Side-chain changes in an antibody Fv against a PadR family regulator

The target is a PadR family transcriptional regulator from Cyanophyceae.

Target sequence: MAKQNQERFFDLSPKEEAVLSSVLYRKRYGLEIIDAVKEASGGRIELGFGSLYPTLHKLEKKGFLAAHWGEETPEERSGARRRYYRITGLGKKVLQEKRHFLNDLAVWQPVL

Starting Fv, with heavy chain (HC) and light chain (LC) each numbered sequentially: VH: QVQLQESGPGLVKPSQTLSLTCSFSGFSLDTGSGGVGWIRQPSGKGLEWLAYIDYDNDKGYNPSLKSRLTISKDTSKNQVSLKITSVTAADTAVYFCARLPQRGFDYWGQGTLVTVSS VL: DIQMTQSTSSLSASVGDRVTITCRASQRIEEILAWYQQKPGKAVKLLIYYASKLESGVPSRFSGSGSGTDYTLTISSLQQEDFATYFCQQGYGYPLTFGQGTKLEIK

Computed backbone of the complex, before any changes:
Amino acid sequence: MAKQNQERFFDLSPKEEAVLSSVLYRKRYGLEIIDAVKEASGGRIELGFGSLYPTLHKLEKKGFLAAHWGEETPEERSGARRRYYRITGLGKKVLQEKRHFLNDLAVWQPVL
Amino acid sequence: QVQLQESGPGLVKPSQTLSLTCSFSGFSLDTGSGGVGWIRQPSGKGLEWLAYIDYDNDKGYNPSLKSRLTISKDTSKNQVSLKITSVTAADTAVYFCARLPQRGFDYWGQGTLVTVSS
Amino acid sequence: DIQMTQSTSSLSASVGDRVTITCRASQRIEEILAWYQQKPGKAVKLLIYYASKLESGVPSRFSGSGSGTDYTLTISSLQQEDFATYFCQQGYGYPLTFGQGTKLEIK
Repeated sequence: MAKQNQERFFDLSPKEEAVLSSVLYRKRYGLEIIDAVKEASGGRIELGFGSLYPTLHKLEKKGFLAAHWGEETPEERSGARRRYYRITGLGKKVLQEKRHFLNDLAVWQPVL
Repeated sequence: QVQLQESGPGLVKPSQTLSLTCSFSGFSLDTGSGGVGWIRQPSGKGLEWLAYIDYDNDKGYNPSLKSRLTISKDTSKNQVSLKITSVTAADTAVYFCARLPQRGFDYWGQGTLVTVSS
Repeated sequence: DIQMTQSTSSLSASVGDRVTITCRASQRIEEILAWYQQKPGKAVKLLIYYASKLESGVPSRFSGSGSGTDYTLTISSLQQEDFATYFCQQGYGYPLTFGQGTKLEIK
């Protein structure tokens, strides 16, 4: 709790922000996150081998998302369960702070 | 036409630093298109991942060698470099560089042999 | 570390045979798995990614399957050029790790 409360939106890399945003409104498993980020960016941002899971680990360590194994379904039985990632309250707050900052920056004007 | 080629010293004495360079063409690391990794293969043995660096300058290292490894890139020259400090005979291997996009190591260099010997 | 195990180090087969090579992960890897072909004097070649997707330019006789911890590479009708060493590799977690390889030899 104490260390995570000191984290700020300035501590999000572009990859971290994309991944965190992809799970803002729903939990997703790893391959789904890859697809969501690629499609939403028009193919400009590709995550996969060597980038996705290190990024997920960093976000989890910062307390911005949490992981759990999905419930067993016919497709997921016998070791086929997927690991799902969901945003935490702290992760939502960090994204909201960044959006507020960017809005404030866009409308900023000097005081006469 | 993606191509990668490794270059290195061939022979290195124990305790010295091994420096390797991967020169590549057909893609760039400054446009958001994956990364480059280093993999080695001792004679008659399997493949061991060493390190990678991506377009965003994120780096990954094999923890078993992390204190000895440094990866870097020079995007203007289309080069990725790897240094391995304090080498021993156990570092004798063929060293490969390979491109790592979202799906795996899709293009590999031919490899360069490095022998660590007195 | 995620260990990748190929239980068969060497396999003998004839042209035309159906060949299956197996790979087991020490934990679930979410199908973030690739298969590679290595021949002496040639660059390593990516065959299969995400456990089952065929890389562009790879012959359709190659296929991959599996989920959870158990994965397979299948060659439906072995050709002369398919005699090589085959490696699986997980991309789920650091360090990225390879199976020890399965050498496919002429019977």

All structures and binding effects described here are computed predictions, not measurements.

The first variant makes the change LC Tyr92→Leu, replacing a CDR-L3 ring that rests against target Tyr53. The resulting Fv is predicted to bind about as tightly as the starting design, which remains the incumbent, the best design so far. Leucine meets the same target tyrosine, suggesting that an aliphatic surface can serve here in place of an aromatic one.

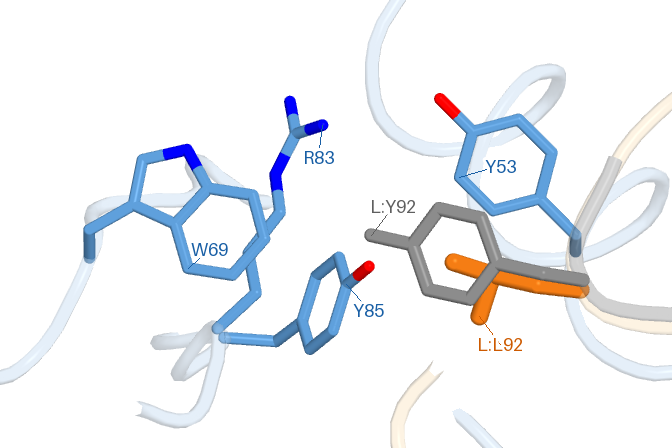
LC Tyr92→Leu is shown with target Tyr53 and Trp69, the old side chain in gray, the new in orange and target residues in blue. Throughout, dashed lines are the polar contacts of just the one model drawn; the text counts only contacts that most of the models share.

HC Gly104→Val alters a CDR-H3 residue that only grazes target Phe49. The change is computed to be highly unfavorable for binding. No reliable bound structure emerges. A branched side chain may lack room here, or the loop may need a backbone shape that glycine adopts most easily.

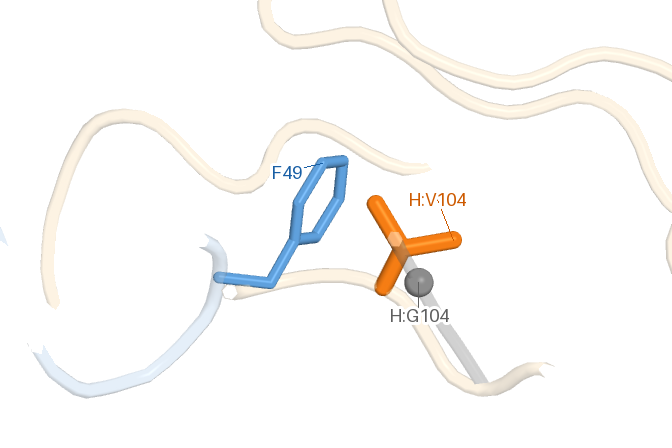
HC Gly104→Val is overlaid on the earlier pose beside target Phe49.

LC Tyr92→Phe removes the hydroxyl from the ring lying against target Tyr53. Against the incumbent, it likely ties on predicted binding. The ring contact persists, so the hydroxyl appears dispensable. Elsewhere, a backbone hydrogen bond forms between LC Gly68 and target Gly79, while that between HC Gln102 and target Phe49 disappears.

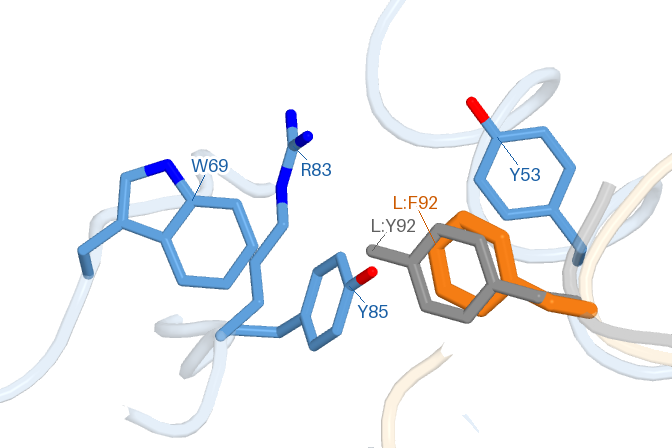
LC Tyr92→Phe is shown with target Tyr53, Trp69, Arg83 and Tyr85.

The next variant combines HC Gln102→Leu, LC Tyr92→Asp and LC Tyr94→Arg. The glutamine touches target Glu46 and shares a backbone hydrogen bond with Phe49. LC Tyr92 meets target Tyr53, while LC Tyr94 lies against target Pro54 and hydrogen-bonds to the Gly50 backbone. In modelled binding, the advantage goes to the incumbent. The variant cannot be placed with confidence. Trading both rings for charges may spoil a largely uncharged contact surface, though no single change can be blamed.

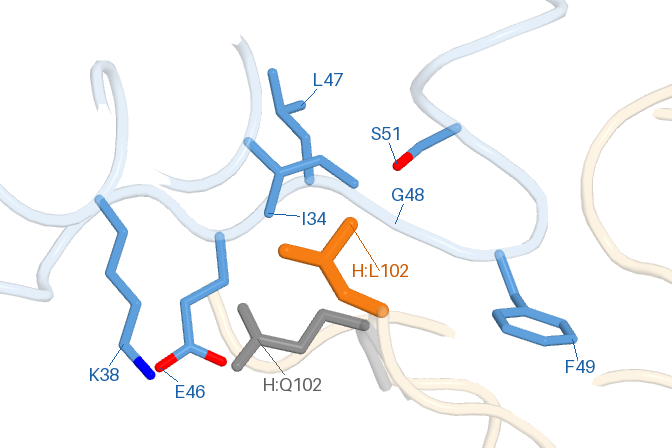
HC Gln102→Leu is overlaid on the earlier pose near target Lys38, Glu46 and Phe49.

LC Ile32→Met replaces a CDR-L1 side chain nestled among target Leu31, Phe49 and Tyr53. It would seem to leave predicted affinity higher, and the variant becomes the incumbent. Methionine retains target Leu31 and Tyr53 and reaches Ile34 in place of Phe49. Target Gly50 gains a backbone hydrogen bond with LC Gly91 and contact with LC Leu96, while LC Glu30 meets target Trp69. The longer, unbranched side chain may let the light chain settle more closely.

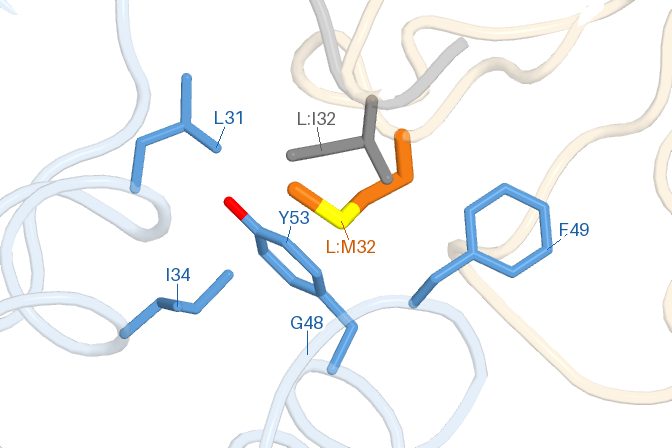
LC Ile32→Met is shown among target Leu31, Ile34, Phe49 and Tyr53.

HC Gln102→Glu, HC Gly104→Ser and LC Met32→Val are evaluated together. In the incumbent, the glutamine touches target Lys38 and bonds to the Phe49 backbone, the glycine skims target Phe49, and the methionine contacts target Leu31, Ile34 and Tyr53. The resulting Fv is predicted to be a far looser binder. It has no dependable pose, but losing the glycine and returning to a branched residue at LC position 32 are both plausible causes.

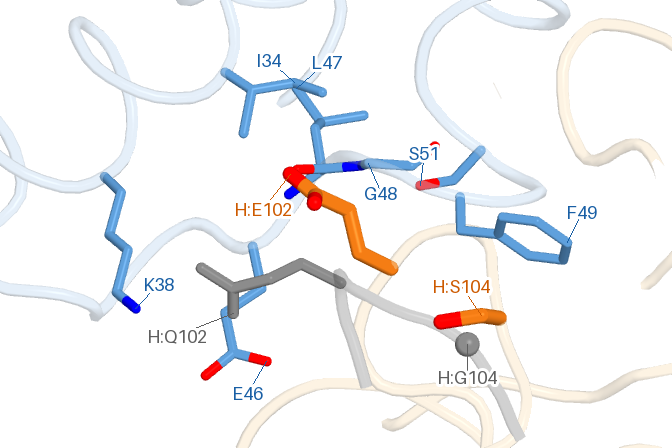
HC Gln102→Glu and Gly104→Ser are overlaid on the earlier pose near target Lys38, Glu46 and Phe49.

HC Asp58→Phe comes with LC Tyr92→Leu and LC Tyr94→Trp. The aspartate, in CDR-H2, forms a salt bridge with target Lys58. LC Tyr92 touches target Tyr53 and now hydrogen-bonds to His57, while LC Tyr94 engages target Gly50 and Pro54. The combination is predicted to be unfavorable for binding. Phenylalanine lies against target Ser51, Pro54 and Lys58, tryptophan preserves the bond to target Gly50, and leucine keeps only target Tyr53. The added nonpolar surface apparently fails to repay the lost salt bridge and histidine contact.

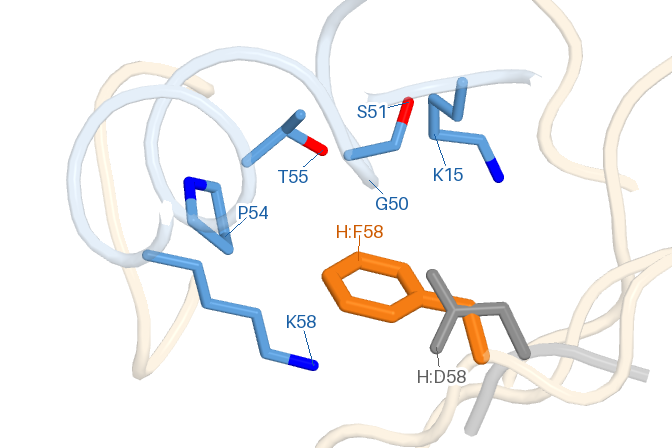
HC Asp58→Phe is shown with target Lys15, Ser51, Pro54 and Lys58.

Another variant carries HC Ser33→Lys, Gly60→Ala and Pro101→Ser. The CDR-H1 serine scarcely reaches target Glu46, the proline brushes target Glu46 and Phe49, and the glycine has no steady partner. Against the incumbent, this set likely wins on predicted binding, and all three changes are carried forward. Lysine forms a salt bridge with target Glu46 and a hydrogen bond to the Gly43 backbone, whereas the other new residues make little or no contact. Its reach and charge offer a reasonable explanation, although its effect is not isolated.

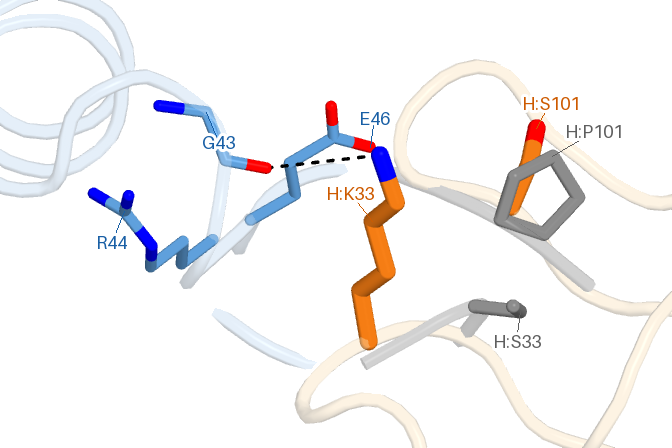
HC Ser33→Lys and Pro101→Ser are shown near target Gly43, Arg44 and Glu46, with the old binder overlaid on the new pose.

HC Lys33→Arg, HC Gln102→Arg and LC Gly93→Ser follow. The lysine holds target Gly43 and Glu46, the glutamine meets target Glu46 and the Phe49 backbone, and the glycine makes no lasting contact. The computed comparison with the incumbent is a tie, and the changes are set aside. Both arginines touch target Glu46 without a salt bridge, HC Arg102 approaches the like charge of target Lys38, and the serine grazes target Pro54 and His57. These contacts do not explain why losing the lysine's bonds costs so little.

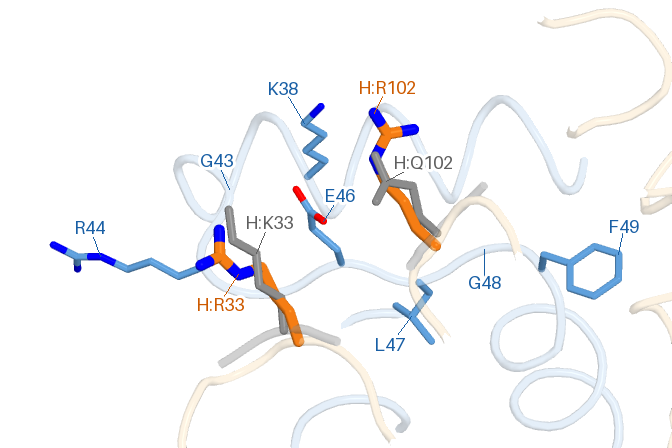
HC Lys33→Arg and Gln102→Arg are shown with target Lys38, Gly43 and Glu46.

HC Lys33→Tyr and HC Gln102→Glu replace the same neighbors of target Glu46, while LC Glu30→Asp shortens a residue touching target Tyr53 and Trp69. Together they would seem to leave predicted affinity far lower. The tyrosine contacts target Lys15 instead, the new glutamate sits near target Glu46, and HC Asp58 loses a salt bridge to target Lys15. LC Asp30 gains bonds to target Tyr53 and Arg82, but exchanging attraction for repulsion at Glu46 probably outweighs them.

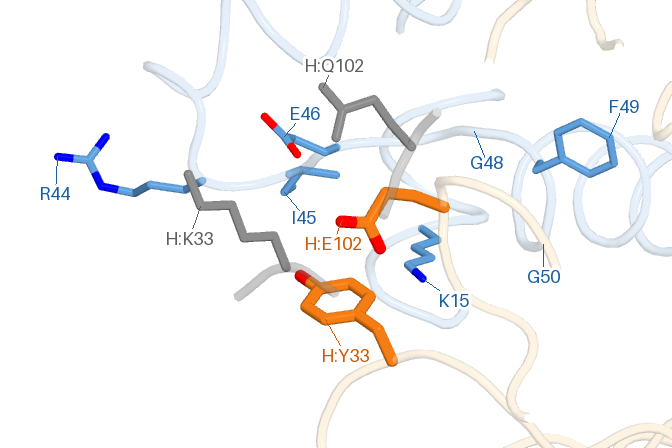
HC Lys33→Tyr and Gln102→Glu are shown with target Lys15, Glu46 and Phe49.

Next come HC Gln102→Lys, HC Phe105→Tyr and LC Gly93→Ser. Of the old residues, only the glutamine steadily engages the target, at Glu46 and the Phe49 backbone. The resulting Fv is predicted to bind more tightly and becomes the incumbent. HC Lys102 keeps the backbone bond and takes over the salt bridge to target Glu46 from HC Lys33, despite lying near target Lys38. The tyrosine has no steady contact, and the serine just reaches target His57. Contacts also appear between HC Lys33 and target Arg44, HC Asp56 and the target Lys15 backbone, and HC Leu100 and target Phe49. The gain may therefore reflect a broader reseating as well as charge pairing.

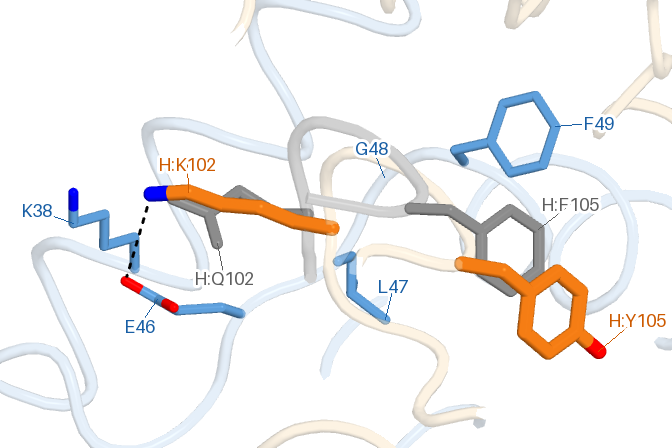
HC Gln102→Lys and Phe105→Tyr are shown with target Lys38, Glu46 and Phe49.

LC Glu31→Lys reverses a charge that pairs with target Arg82 in the starting design but has no stable partner in the incumbent. The change is predicted to be neutral for binding and is not kept. Lysine also finds no partner, which probably explains the indifference.

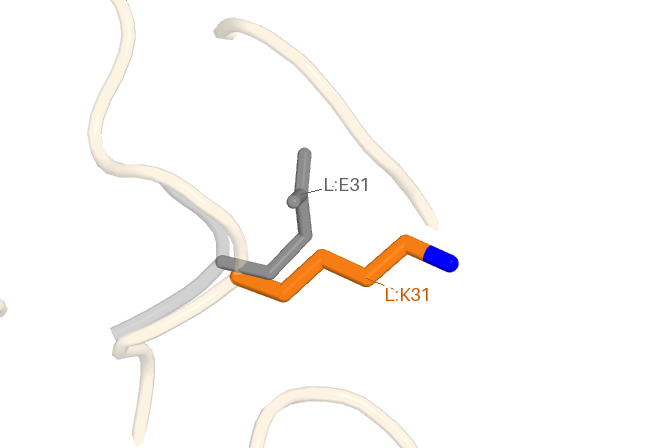
LC Glu31→Lys is shown with no target residue near enough to draw.

HC Lys33→Arg, HC Gly104→Asn and LC Leu96→Gln are made together. The lysine contacts target Gly43, Arg44 and Glu46, the glycine borders target Phe49, and the leucine rests on target Gly50. Against the incumbent, the variant likely loses heavily on predicted binding. No trustworthy complex is obtained. Since arginine at HC position 33 is tolerated in an earlier combination, suspicion falls mainly on the other two changes.

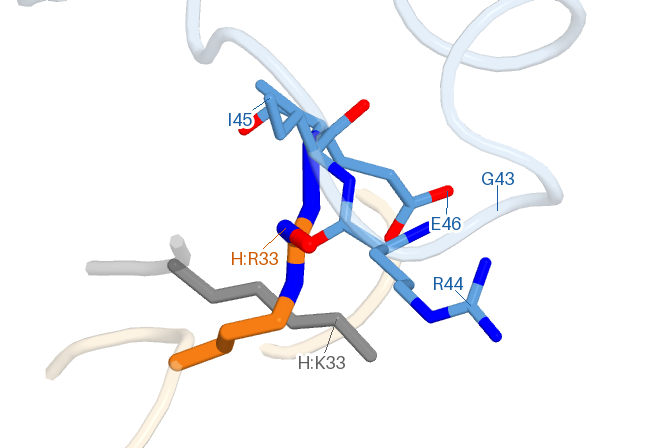
HC Lys33→Arg is shown with target Gly43, Arg44, Ile45 and Glu46.

HC Gly104→Asn is then made alone, at the edge of target Phe49. In computed binding, the advantage goes to the incumbent by a wide margin. The pose is again uncertain, and this change alone suffices for a large loss. Polar asparagine fares like nonpolar valine, pointing to space or backbone geometry as the constraint.

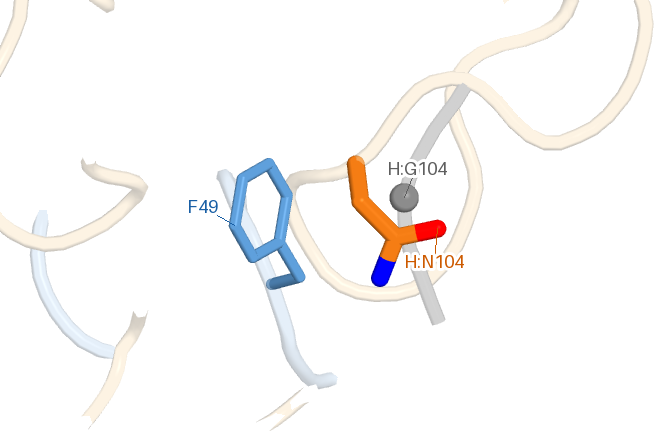
HC Gly104→Asn is overlaid on the earlier pose beside target Phe49.

HC Arg103→Val, HC Gly104→Ile and LC Ala34→Met all surround target Phe49, which the alanine contacts directly and the others only lightly. They would seem to leave predicted affinity much lower. No bound arrangement is convincing. Loss of the glycine could account for this, and methionine may further crowd the target's ring.

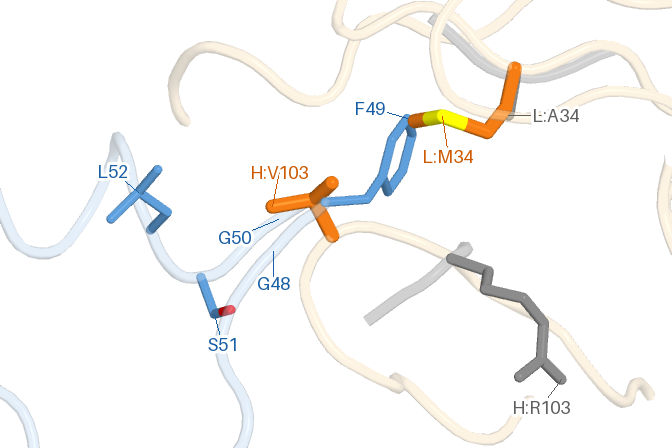
HC Arg103→Val and LC Ala34→Met are overlaid on the earlier pose near target Gly48, Phe49 and Gly50.

LC Tyr94→Asn removes the ring that covers target Pro54 and hydrogen-bonds to the Gly50 backbone. The resulting Fv is expected to bind about as tightly as the incumbent, which stays. Asparagine merely brushes target Pro54, the hydrogen bond is gone, and HC Leu100 loses target Phe49. Nothing visibly compensates, so these contacts may contribute less than their appearance suggests.

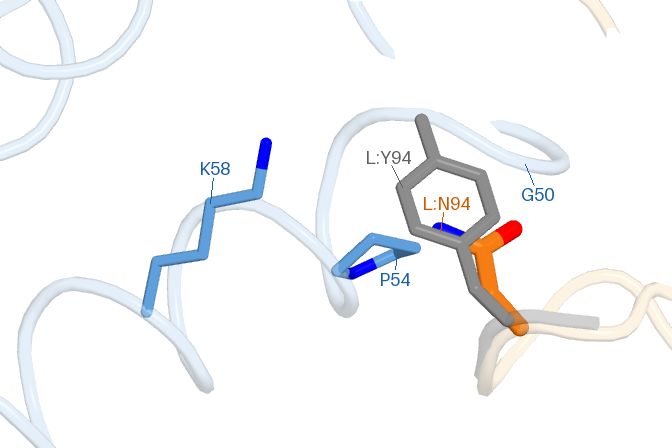
LC Tyr94→Asn is shown with target Gly50, Pro54 and Lys58.

HC Asp56→Ser is combined with LC Leu33→Val and LC Gln89→Trp. The aspartate touches target Pro14 and holds Lys15 by a salt bridge and a hydrogen bond to its backbone. The glutamine lies against target Phe49, which the leucine grazes. The set is predicted to be strongly unfavorable for binding. Serine hardly reaches target Lys15, and HC Asp58 loses its bridge to target Lys58, while valine and tryptophan keep their predecessors' contacts. Weakened charge pairing is a likely cause, possibly with crowding by tryptophan.

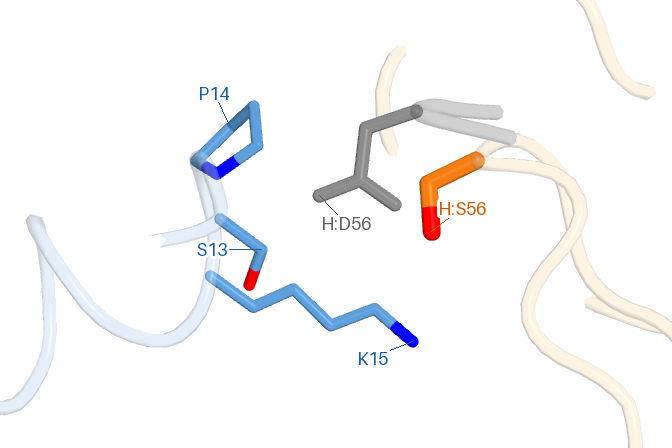
HC Asp56→Ser is shown with target Ser13, Pro14 and Lys15.

The best design overall carries HC Ser33→Lys, Gly60→Ala, Pro101→Ser, Gln102→Lys and Phe105→Tyr, with LC Ile32→Met and Gly93→Ser. It is predicted to bind far better than the starting Fv, and its interface is modelled with confidence.

Its sequence: VH: QVQLQESGPGLVKPSQTLSLTCSFSGFSLDTGKGGVGWIRQPSGKGLEWLAYIDYDNDKAYNPSLKSRLTISKDTSKNQVSLKITSVTAADTAVYFCARLSKRGYDYWGQGTLVTVSS VL: DIQMTQSTSSLSASVGDRVTITCRASQRIEEMLAWYQQKPGKAVKLLIYYASKLESGVPSRFSGSGSGTDYTLTISSLQQEDFATYFCQQGYSYPLTFGQGTKLEIK

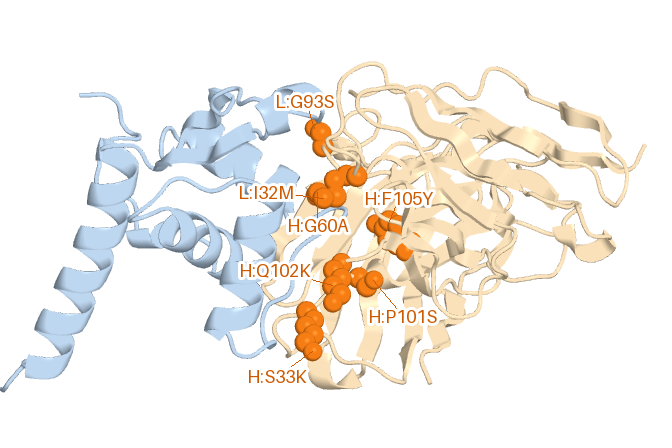
The whole final complex is shown with the target in pale blue, the binder in pale orange and side chains differing from the start as orange spheres.

The predictions favor a binder that encloses target Phe49 and Gly50 without crowding them. HC Leu100 and LC Ala34, Tyr50, Gln89 and Leu96 line this site, while HC Lys102 and LC Gly91 supply backbone hydrogen bonds. A flexible, nonpolar methionine is preferred at LC position 32, beside target Tyr53. HC position 104 is best left as glycine, since every variant replacing it is predicted to bind far worse.

Around this core, the predictions favor complementary charges: long, basic side chains at HC positions 33 and 102 near target Glu46, and aspartates at HC positions 54, 56 and 58 facing target Lys15 and Lys58. That evidence comes from combined changes. LC position 92 accepts leucine or phenylalanine, position 94 asparagine and position 31 either charge, all without predicted gain. The models argue against an acidic residue at HC position 102, removal of the CDR-H2 aspartates and added bulk in the pocket around target Phe49.